Point mutations in a nanobody designed against a Sedimentibacter nucleotidyltransferase domain-containing protein

The starting design was a 125-residue nanobody that sat against helical stretches of this protein and the loops following them, drawing on all three of its complementarity-determining regions (CDRs). All structures and binding outcomes described here were predicted by computer, and none was measured. Residues are numbered sequentially along each chain rather than by an antibody convention.

Target sequence: MINSILINYKLINELKIHENLKEDILKCVQIIVAERIPIKKIGLFGSCSRGEANATSDIDLVVITNHQTTRVERGLIFDAVNCIDLNTKCDIVFYTDEQLISSSRWFEKSIKENVIWIGGI

Starting binder sequence: QVQLQESGGGLVQAGGSLRLSCAASGHTSSIYAVGWFRQAPGKEREFVGAILIKVGITSYADSVKDRFTISRDNAKNTVYLEMNNLKPEDTAVYYCAAATRPGGKLRNAGVYEYWGQGTQVTVSS

In silico complex, binder last:
Amino acid sequence: MINSILINYKLINELKIHENLKEDILKCVQIIVAERIPIKKIGLFGSCSRGEANATSDIDLVVITNHQTTRVERGLIFDAVNCIDLNTKCDIVFYTDEQLISSSRWFEKSIKENVIWIGGI
Amino acid sequence: QVQLQESGGGLVQAGGSLRLSCAASGHTSSIYAVGWFRQAPGKEREFVGAILIKVGITSYADSVKDRFTISRDNAKNTVYLEMNNLKPEDTAVYYCAAATRPGGKLRNAGVYEYWGQGTQVTVSS
């Protein structure tokens, strides 16, 4: 019943960012999709998606879910990602499609403008 | 309750290889991660590597990163530590440990609730 999303490994490998960021992105995405949250798709945003990242940049992930996540569900994801050593920091935000698409707030608009969808159904 | 049993230790010449096994029994479905640690005489216990059981993602201490590999056999509830190109400084008692919940960094021994008794690895020059 859990996630059957496909990770676009080729797309991740072809990103024009430092290899250590690609490693971290892949690890985080693999951990996230293995959790018991009904994930629809995962996107990369922020400096990594805009081609502005350096070797120490944070990675920013947006997770689209079928329903609004609870604090407990988000905590499970954060705890799982925090178990491993990353080269940099991984920030994760959660939305339903409706929440992201309908938002006029600056932050959500910035996500929509530059997001690269790296996993999905 | 989880029980862990290491095996595969022994005496090996420098440059040689060994494979350690960590066999889990009891409530094995609760295992979230398995870590390998080692302790040489007179030294602090140190992290060797770990595996997240569900996803198979591994991490390693810098000192072993190119030489050691952790894997899992799902059917046998067993985690392996494959050690290649062994050096005298790898001589230690090796312990496997299991965590049942994410509780922090896997390199931190305090995260692990269950421990094996250890197996001796001796690397001669």

In CDR2, binder Leu52 lay against target Ile31 and Ile84, and Ile57 against target Lys27, Gln30 and Ile31. Binder Lys54 hydrogen-bonded to the backbone of target Ala34, close to the like charge of target Arg36. In CDR3, Pro102 touched target Asp79, Lys105 hydrogen-bonded to the backbone of target Asn82 and Ile84, and Arg107 formed a salt bridge with target Asp85. Binder Leu106 made a backbone-to-backbone hydrogen bond with target Cys83 and packed against it, as did Tyr32 of CDR1. Every mutation below was made in the binder, on the best design so far.

The binder was first changed by Arg107→Tyr, with no net effect on predicted binding. Tyrosine gave up the salt bridge but still rested on target Asp85, suggesting that the charge pair contributed little. Arg107 was retained.

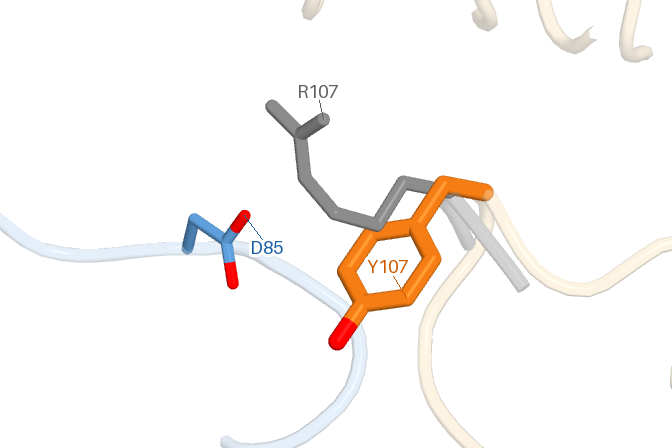
Arg107→Tyr beside target Asp85, with the old side chain in gray, the new one in orange and target residues in blue. In every panel, a dashed line is a polar contact in that particular model; some don't hold up in repeat predictions, and the text doesn't count them.

In terms of predicted binding, Thr100→Arg was neither a gain nor a loss. Neither side chain at this CDR3 position kept steady contact with the target, and threonine stayed.

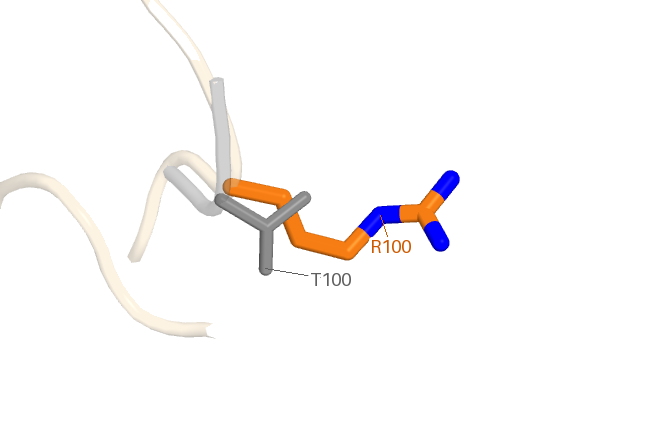
Thr100→Arg, with no target residue near enough to be drawn.

Leu52→Gly left the nanobody a much weaker binder in the prediction. Leucine had covered target Ile31 and Ile84, and without it no reliable pose emerged. Glycine probably left this hydrophobic patch unfilled and may also have loosened CDR2. The mutation was dropped.

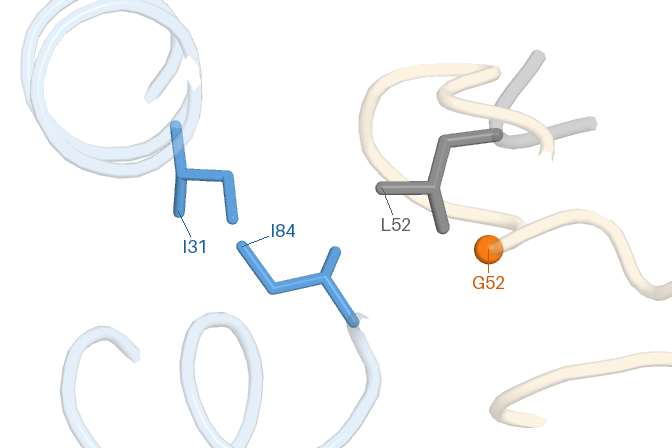
Leu52→Gly with target Ile31 and Ile84.

Against the target, the Ile57→Leu design was predicted to perform on a par with the best design so far. Leucine kept target Lys27 and Ile31 and exchanged Gln30 for Ile84, while binder Leu52 lost its own contact with Ile84. The packing seemed merely redistributed, and the mutation was not adopted.

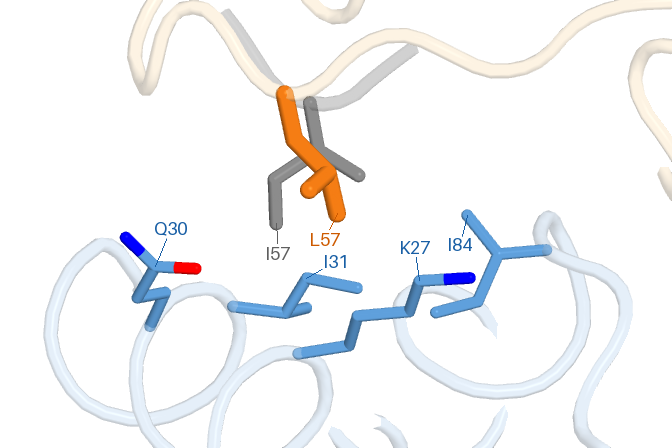
Ile57→Leu with target Lys27, Gln30, Ile31 and Ile84.

For Ile57→Val, the short answer was likely better binding. Though smaller, valine kept target Lys27, Gln30 and Ile31 and added Ile84. Nearby, binder Thr58 gained a backbone hydrogen bond to target Lys27, and binder Ser59 came to rest on Ile84. Removing one methyl group may have let CDR2 settle more snugly. This became the best design so far.

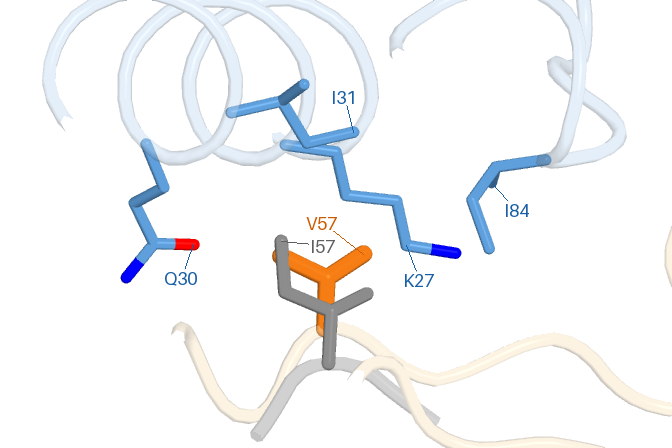
Ile57→Val with target Lys27, Gln30, Ile31 and Ile84.

The binder was next changed by Leu106→Phe, which had no net effect on computed binding. Packing on target Cys83 persisted, as did the backbone hydrogen bond, which needs no particular side chain. Binder Tyr32 lost its contact with Cys83. Leucine was kept.

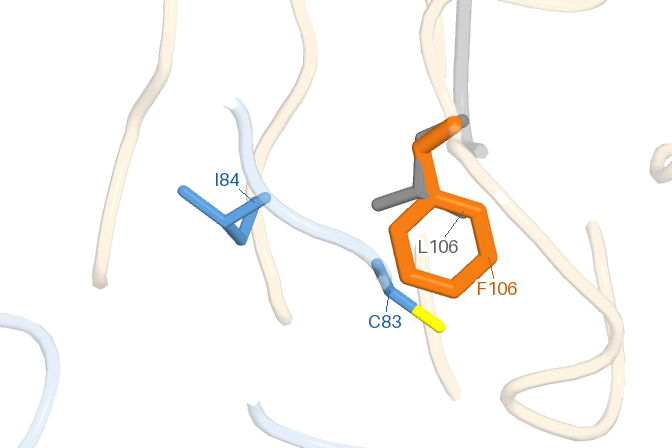
Leu106→Phe with target Cys83 and Ile84.

In predicted binding, Ser59→Gln was an improvement over the best design so far. Serine had touched only target Ile84, whereas glutamine also packed against Asp85 and hydrogen-bonded to its backbone and side chain. The longer reach plausibly outweighed the loss of contact between binder Val57 and target Ile31. Gln59 was carried forward alongside Val57.

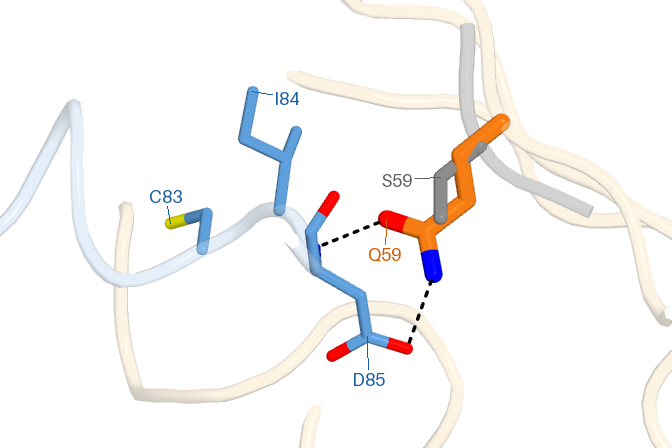
Ser59→Gln with target Cys83, Ile84 and Asp85.

Lys105→Tyr made for a far weaker predicted binder. Besides packing on target Asn82 and bonding to the backbone of Asn82 and Ile84, lysine by this stage formed a salt bridge with Asp85. A rigid, neutral ring presumably could not replace its flexible chain and charged tip, and the design could not be placed with confidence. Lysine remained.

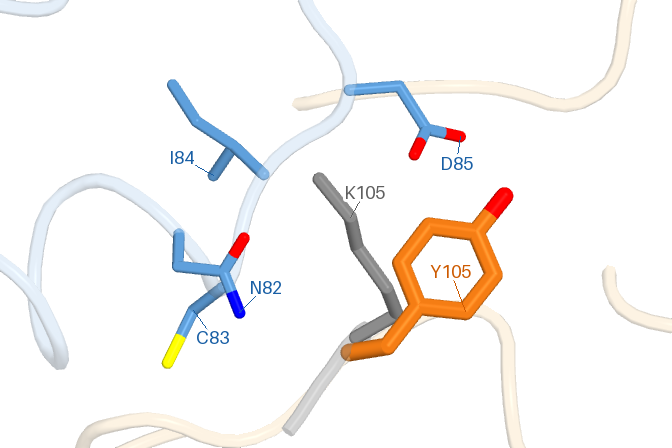
Lys105→Tyr, laid onto the earlier design's pose, with target Asn82, Cys83, Ile84 and Asp85.

The Lys105→Met design was computed to perform far worse than the best design so far. Methionine only rested on target Asp85, with none of lysine's polar bonds, and a new contact between binder Val55 and target Ile31 did not compensate. Because methionine resembles lysine in shape, the ammonium group was probably what mattered. The mutation was discarded.

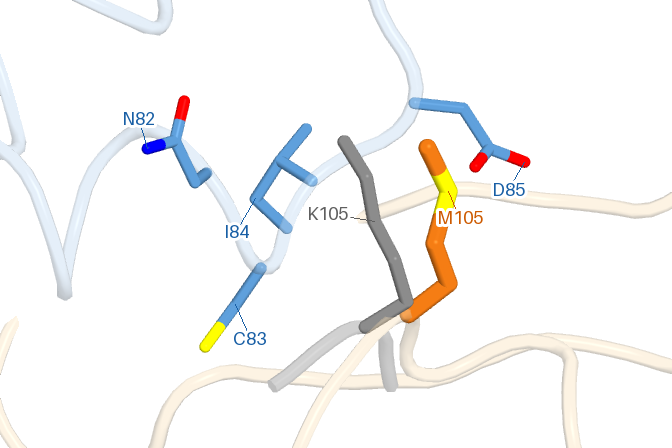
Lys105→Met with target Asn82, Cys83, Ile84 and Asp85.

The verdict on Ala33→Val was likely no change in binding. Neither residue at this CDR1 position engaged the target steadily. Elsewhere, binder Pro102 gained contact with target Ala80 while binder Lys105 stopped packing on Asn82. Alanine stayed.

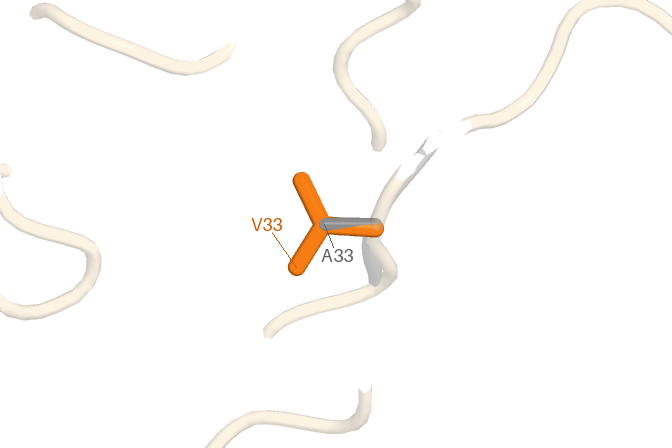
Ala33→Val, with no target residue within drawing range.

The binder was then changed by Val57→Ala, and a large impairment of predicted binding followed. Valine had lain against target Lys27, Gln30 and Ile84, but alanine held no steady contact and was apparently too short. Binder Thr58 lost its hydrogen bond to Lys27 and binder Lys105 its salt bridge, while binder Val55 gained packing on target Ala34. Val57 was retained.

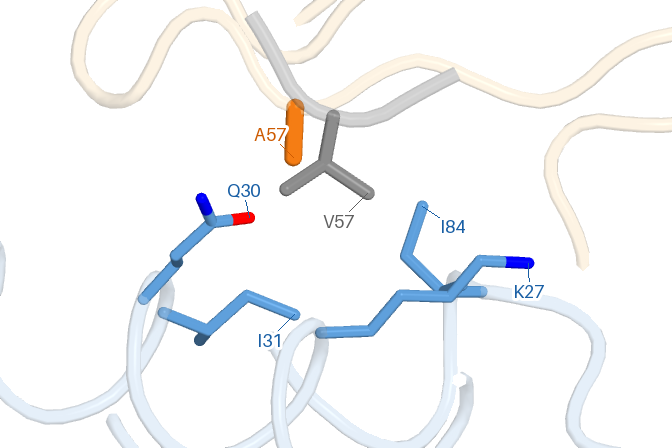
Val57→Ala with target Lys27, Gln30, Ile31 and Ile84.

For modelled binding, Val55→Ala was a step forward from the best design so far. Valine had only grazed target Gln30 and Ala34, whereas alanine packed against Ile31. Binder Lys54 now lay on Ala34 and formed a salt bridge with target Glu35, and binder Val57 regained Ile31. The smaller side chain may have let CDR2 seat better on the helix. Ala55 joined Val57 and Gln59 in the best design so far.

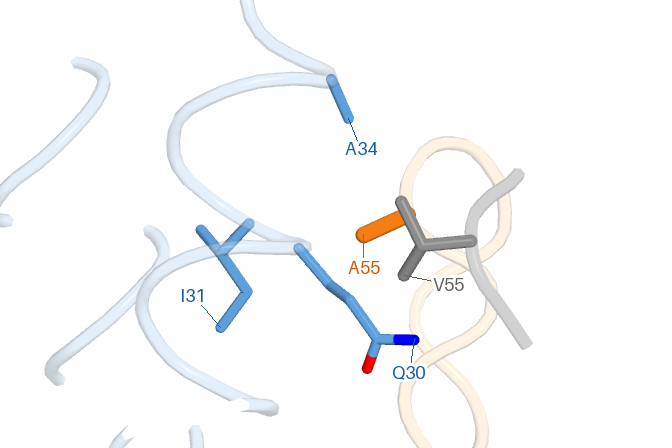
Val55→Ala with target Gln30, Ile31 and Ala34.

Tyr32→Val left an equally good binder by prediction. Position 32 lost its contact with target Cys83, but binder Leu52 picked one up, perhaps making the ring dispensable. Binder Val57 slipped off target Ile31. The mutation was not kept.

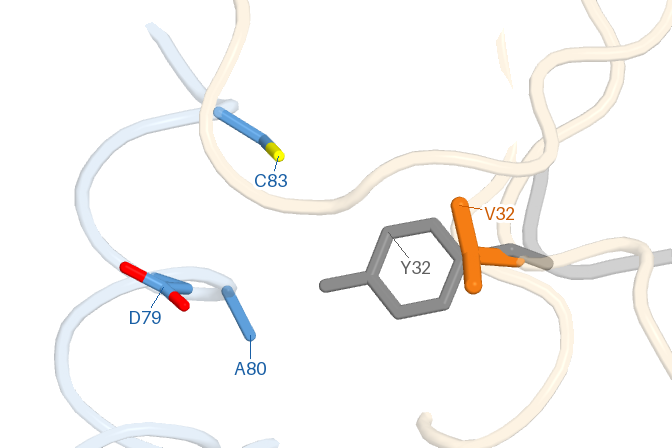
Tyr32→Val with target Asp79, Ala80 and Cys83.

Against the target, the Leu52→Glu design was predicted to fare far worse than the best design so far. No dependable pose was found. Glutamate would put a charge where leucine had met target Ile31 and Ile84, so this result, like that for glycine, pointed to a need for nonpolar bulk. Leucine stayed.

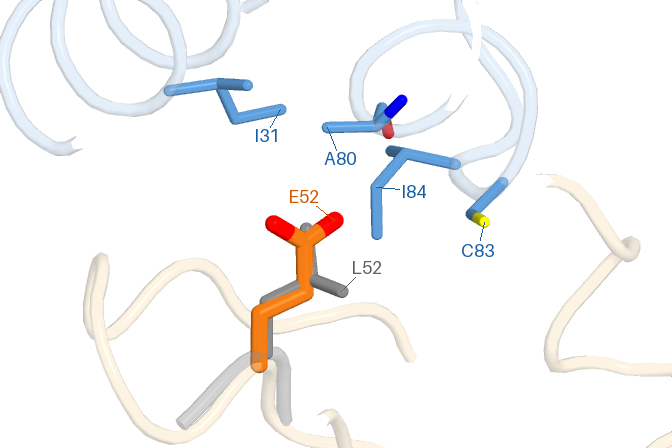
Leu52→Glu, laid onto the earlier design's pose, with target Ile31, Ala80, Cys83 and Ile84.

In short, Tyr32→Arg likely made no difference to binding. Arginine left target Cys83 and only brushed Asp79 and Ala80, forming no salt bridge. Binder Leu52 and Lys105 took up contact with Cys83, while binder Val57 lost target Ile31 and Ile84. The contacts did not explain why that loss cost so little. Tyrosine was retained.

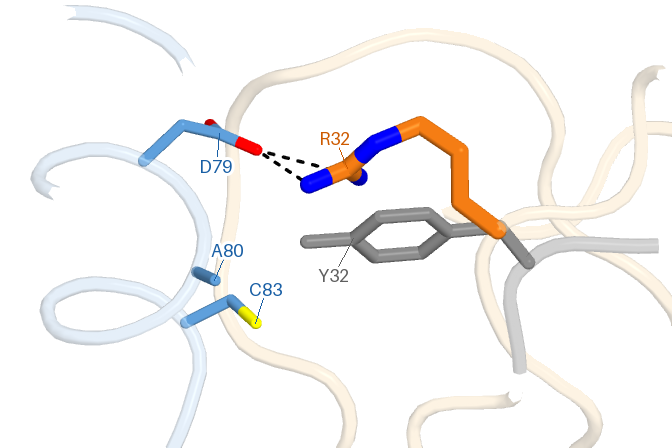
Tyr32→Arg with target Asp79, Ala80 and Cys83.

Changing the binder by Gln59→Leu had no net effect on predicted binding. Leucine packed on target Ile84 and Asp85 without glutamine's hydrogen bonds. Binder Leu52 and Lys105 gained contact with target Cys83, while Val57 lost target Ile31 and Lys105 its salt bridge. Glutamine's advantage over serine may therefore have come more from reach than from polarity. Gln59 stayed.

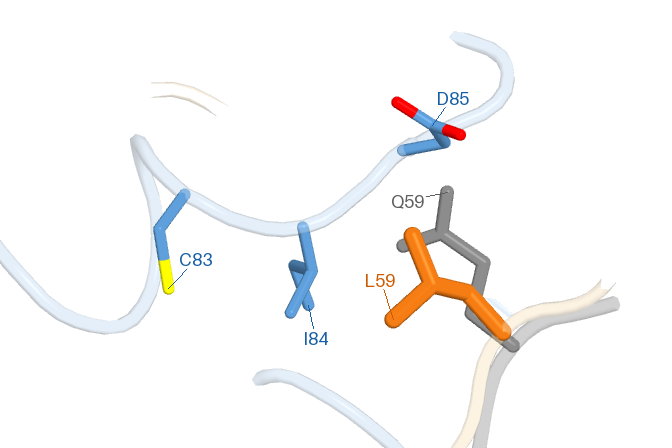
Gln59→Leu with target Cys83, Ile84 and Asp85.

In computed binding, Arg107→Leu was neither a gain nor a loss relative to the best design so far. Leucine still touched target Asp85, but the salt bridges to it from binder positions 107 and 105 disappeared, along with Gln59's hydrogen bond to its side chain. This suggested that Lys105 mattered chiefly through its bonds to the target backbone. Arginine was kept.

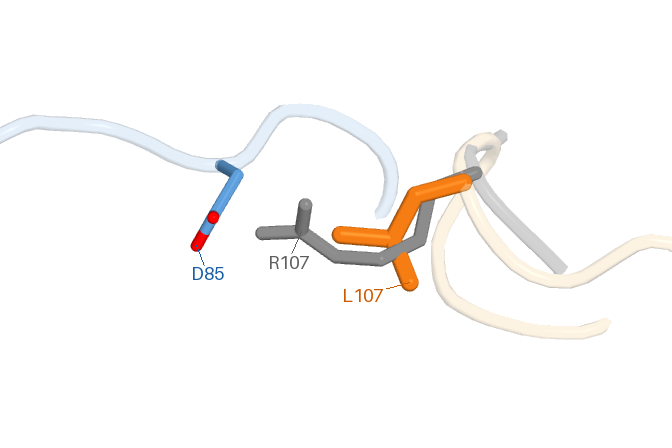
Arg107→Leu with target Asp85.

Val57→Trp left a much weaker binder in the model. Tryptophan touched target Lys27, Ile31 and Ile84 but not Gln30. Binder Leu52 lost both Ile31 and Ile84, and binder Lys54 came off target Ala34, suggesting that the large ring crowded its neighbors off the surface. The mutation was rejected.

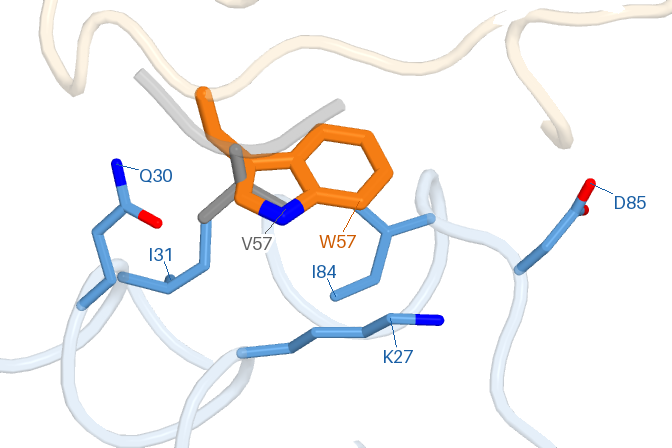
Val57→Trp with target Lys27, Gln30, Ile31, Ile84 and Asp85.

The best design overall carried Val55→Ala, Ile57→Val and Ser59→Gln, all in CDR2. It was predicted to bind far better than the starting design, and its interface was modelled with confidence.

Final binder sequence: QVQLQESGGGLVQAGGSLRLSCAASGHTSSIYAVGWFRQAPGKEREFVGAILIKAGVTQYADSVKDRFTISRDNAKNTVYLEMNNLKPEDTAVYYCAAATRPGGKLRNAGVYEYWGQGTQVTVSS

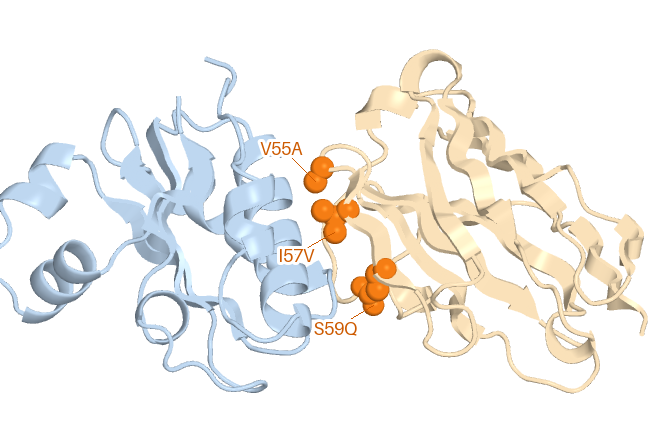
The whole final complex, with the target in pale blue, the binder in pale orange and the side chains that differ from the start as orange spheres.

Taken together, the predictions favored a binder that covered target Ile31 and Ile84 with well-fitted aliphatic side chains and hydrogen-bonded to the target backbone from Asn82 to Ile84. Binder positions 52, 57 and 105 appeared to carry the interface, with leucine preferred at 52, compact valine at 57 and lysine at 105. Alanine did better than valine at 55, and position 59 favored a side chain long enough to reach target Asp85, whether glutamine or leucine. Positions 32, 33, 100, 106 and 107 tolerated the replacements tried, and salt bridges to Asp85 seemed optional. The predictions argued against glycine or negative charge at 52, side chains as small as alanine or as large as tryptophan at 57, and uncharged replacements for Lys105.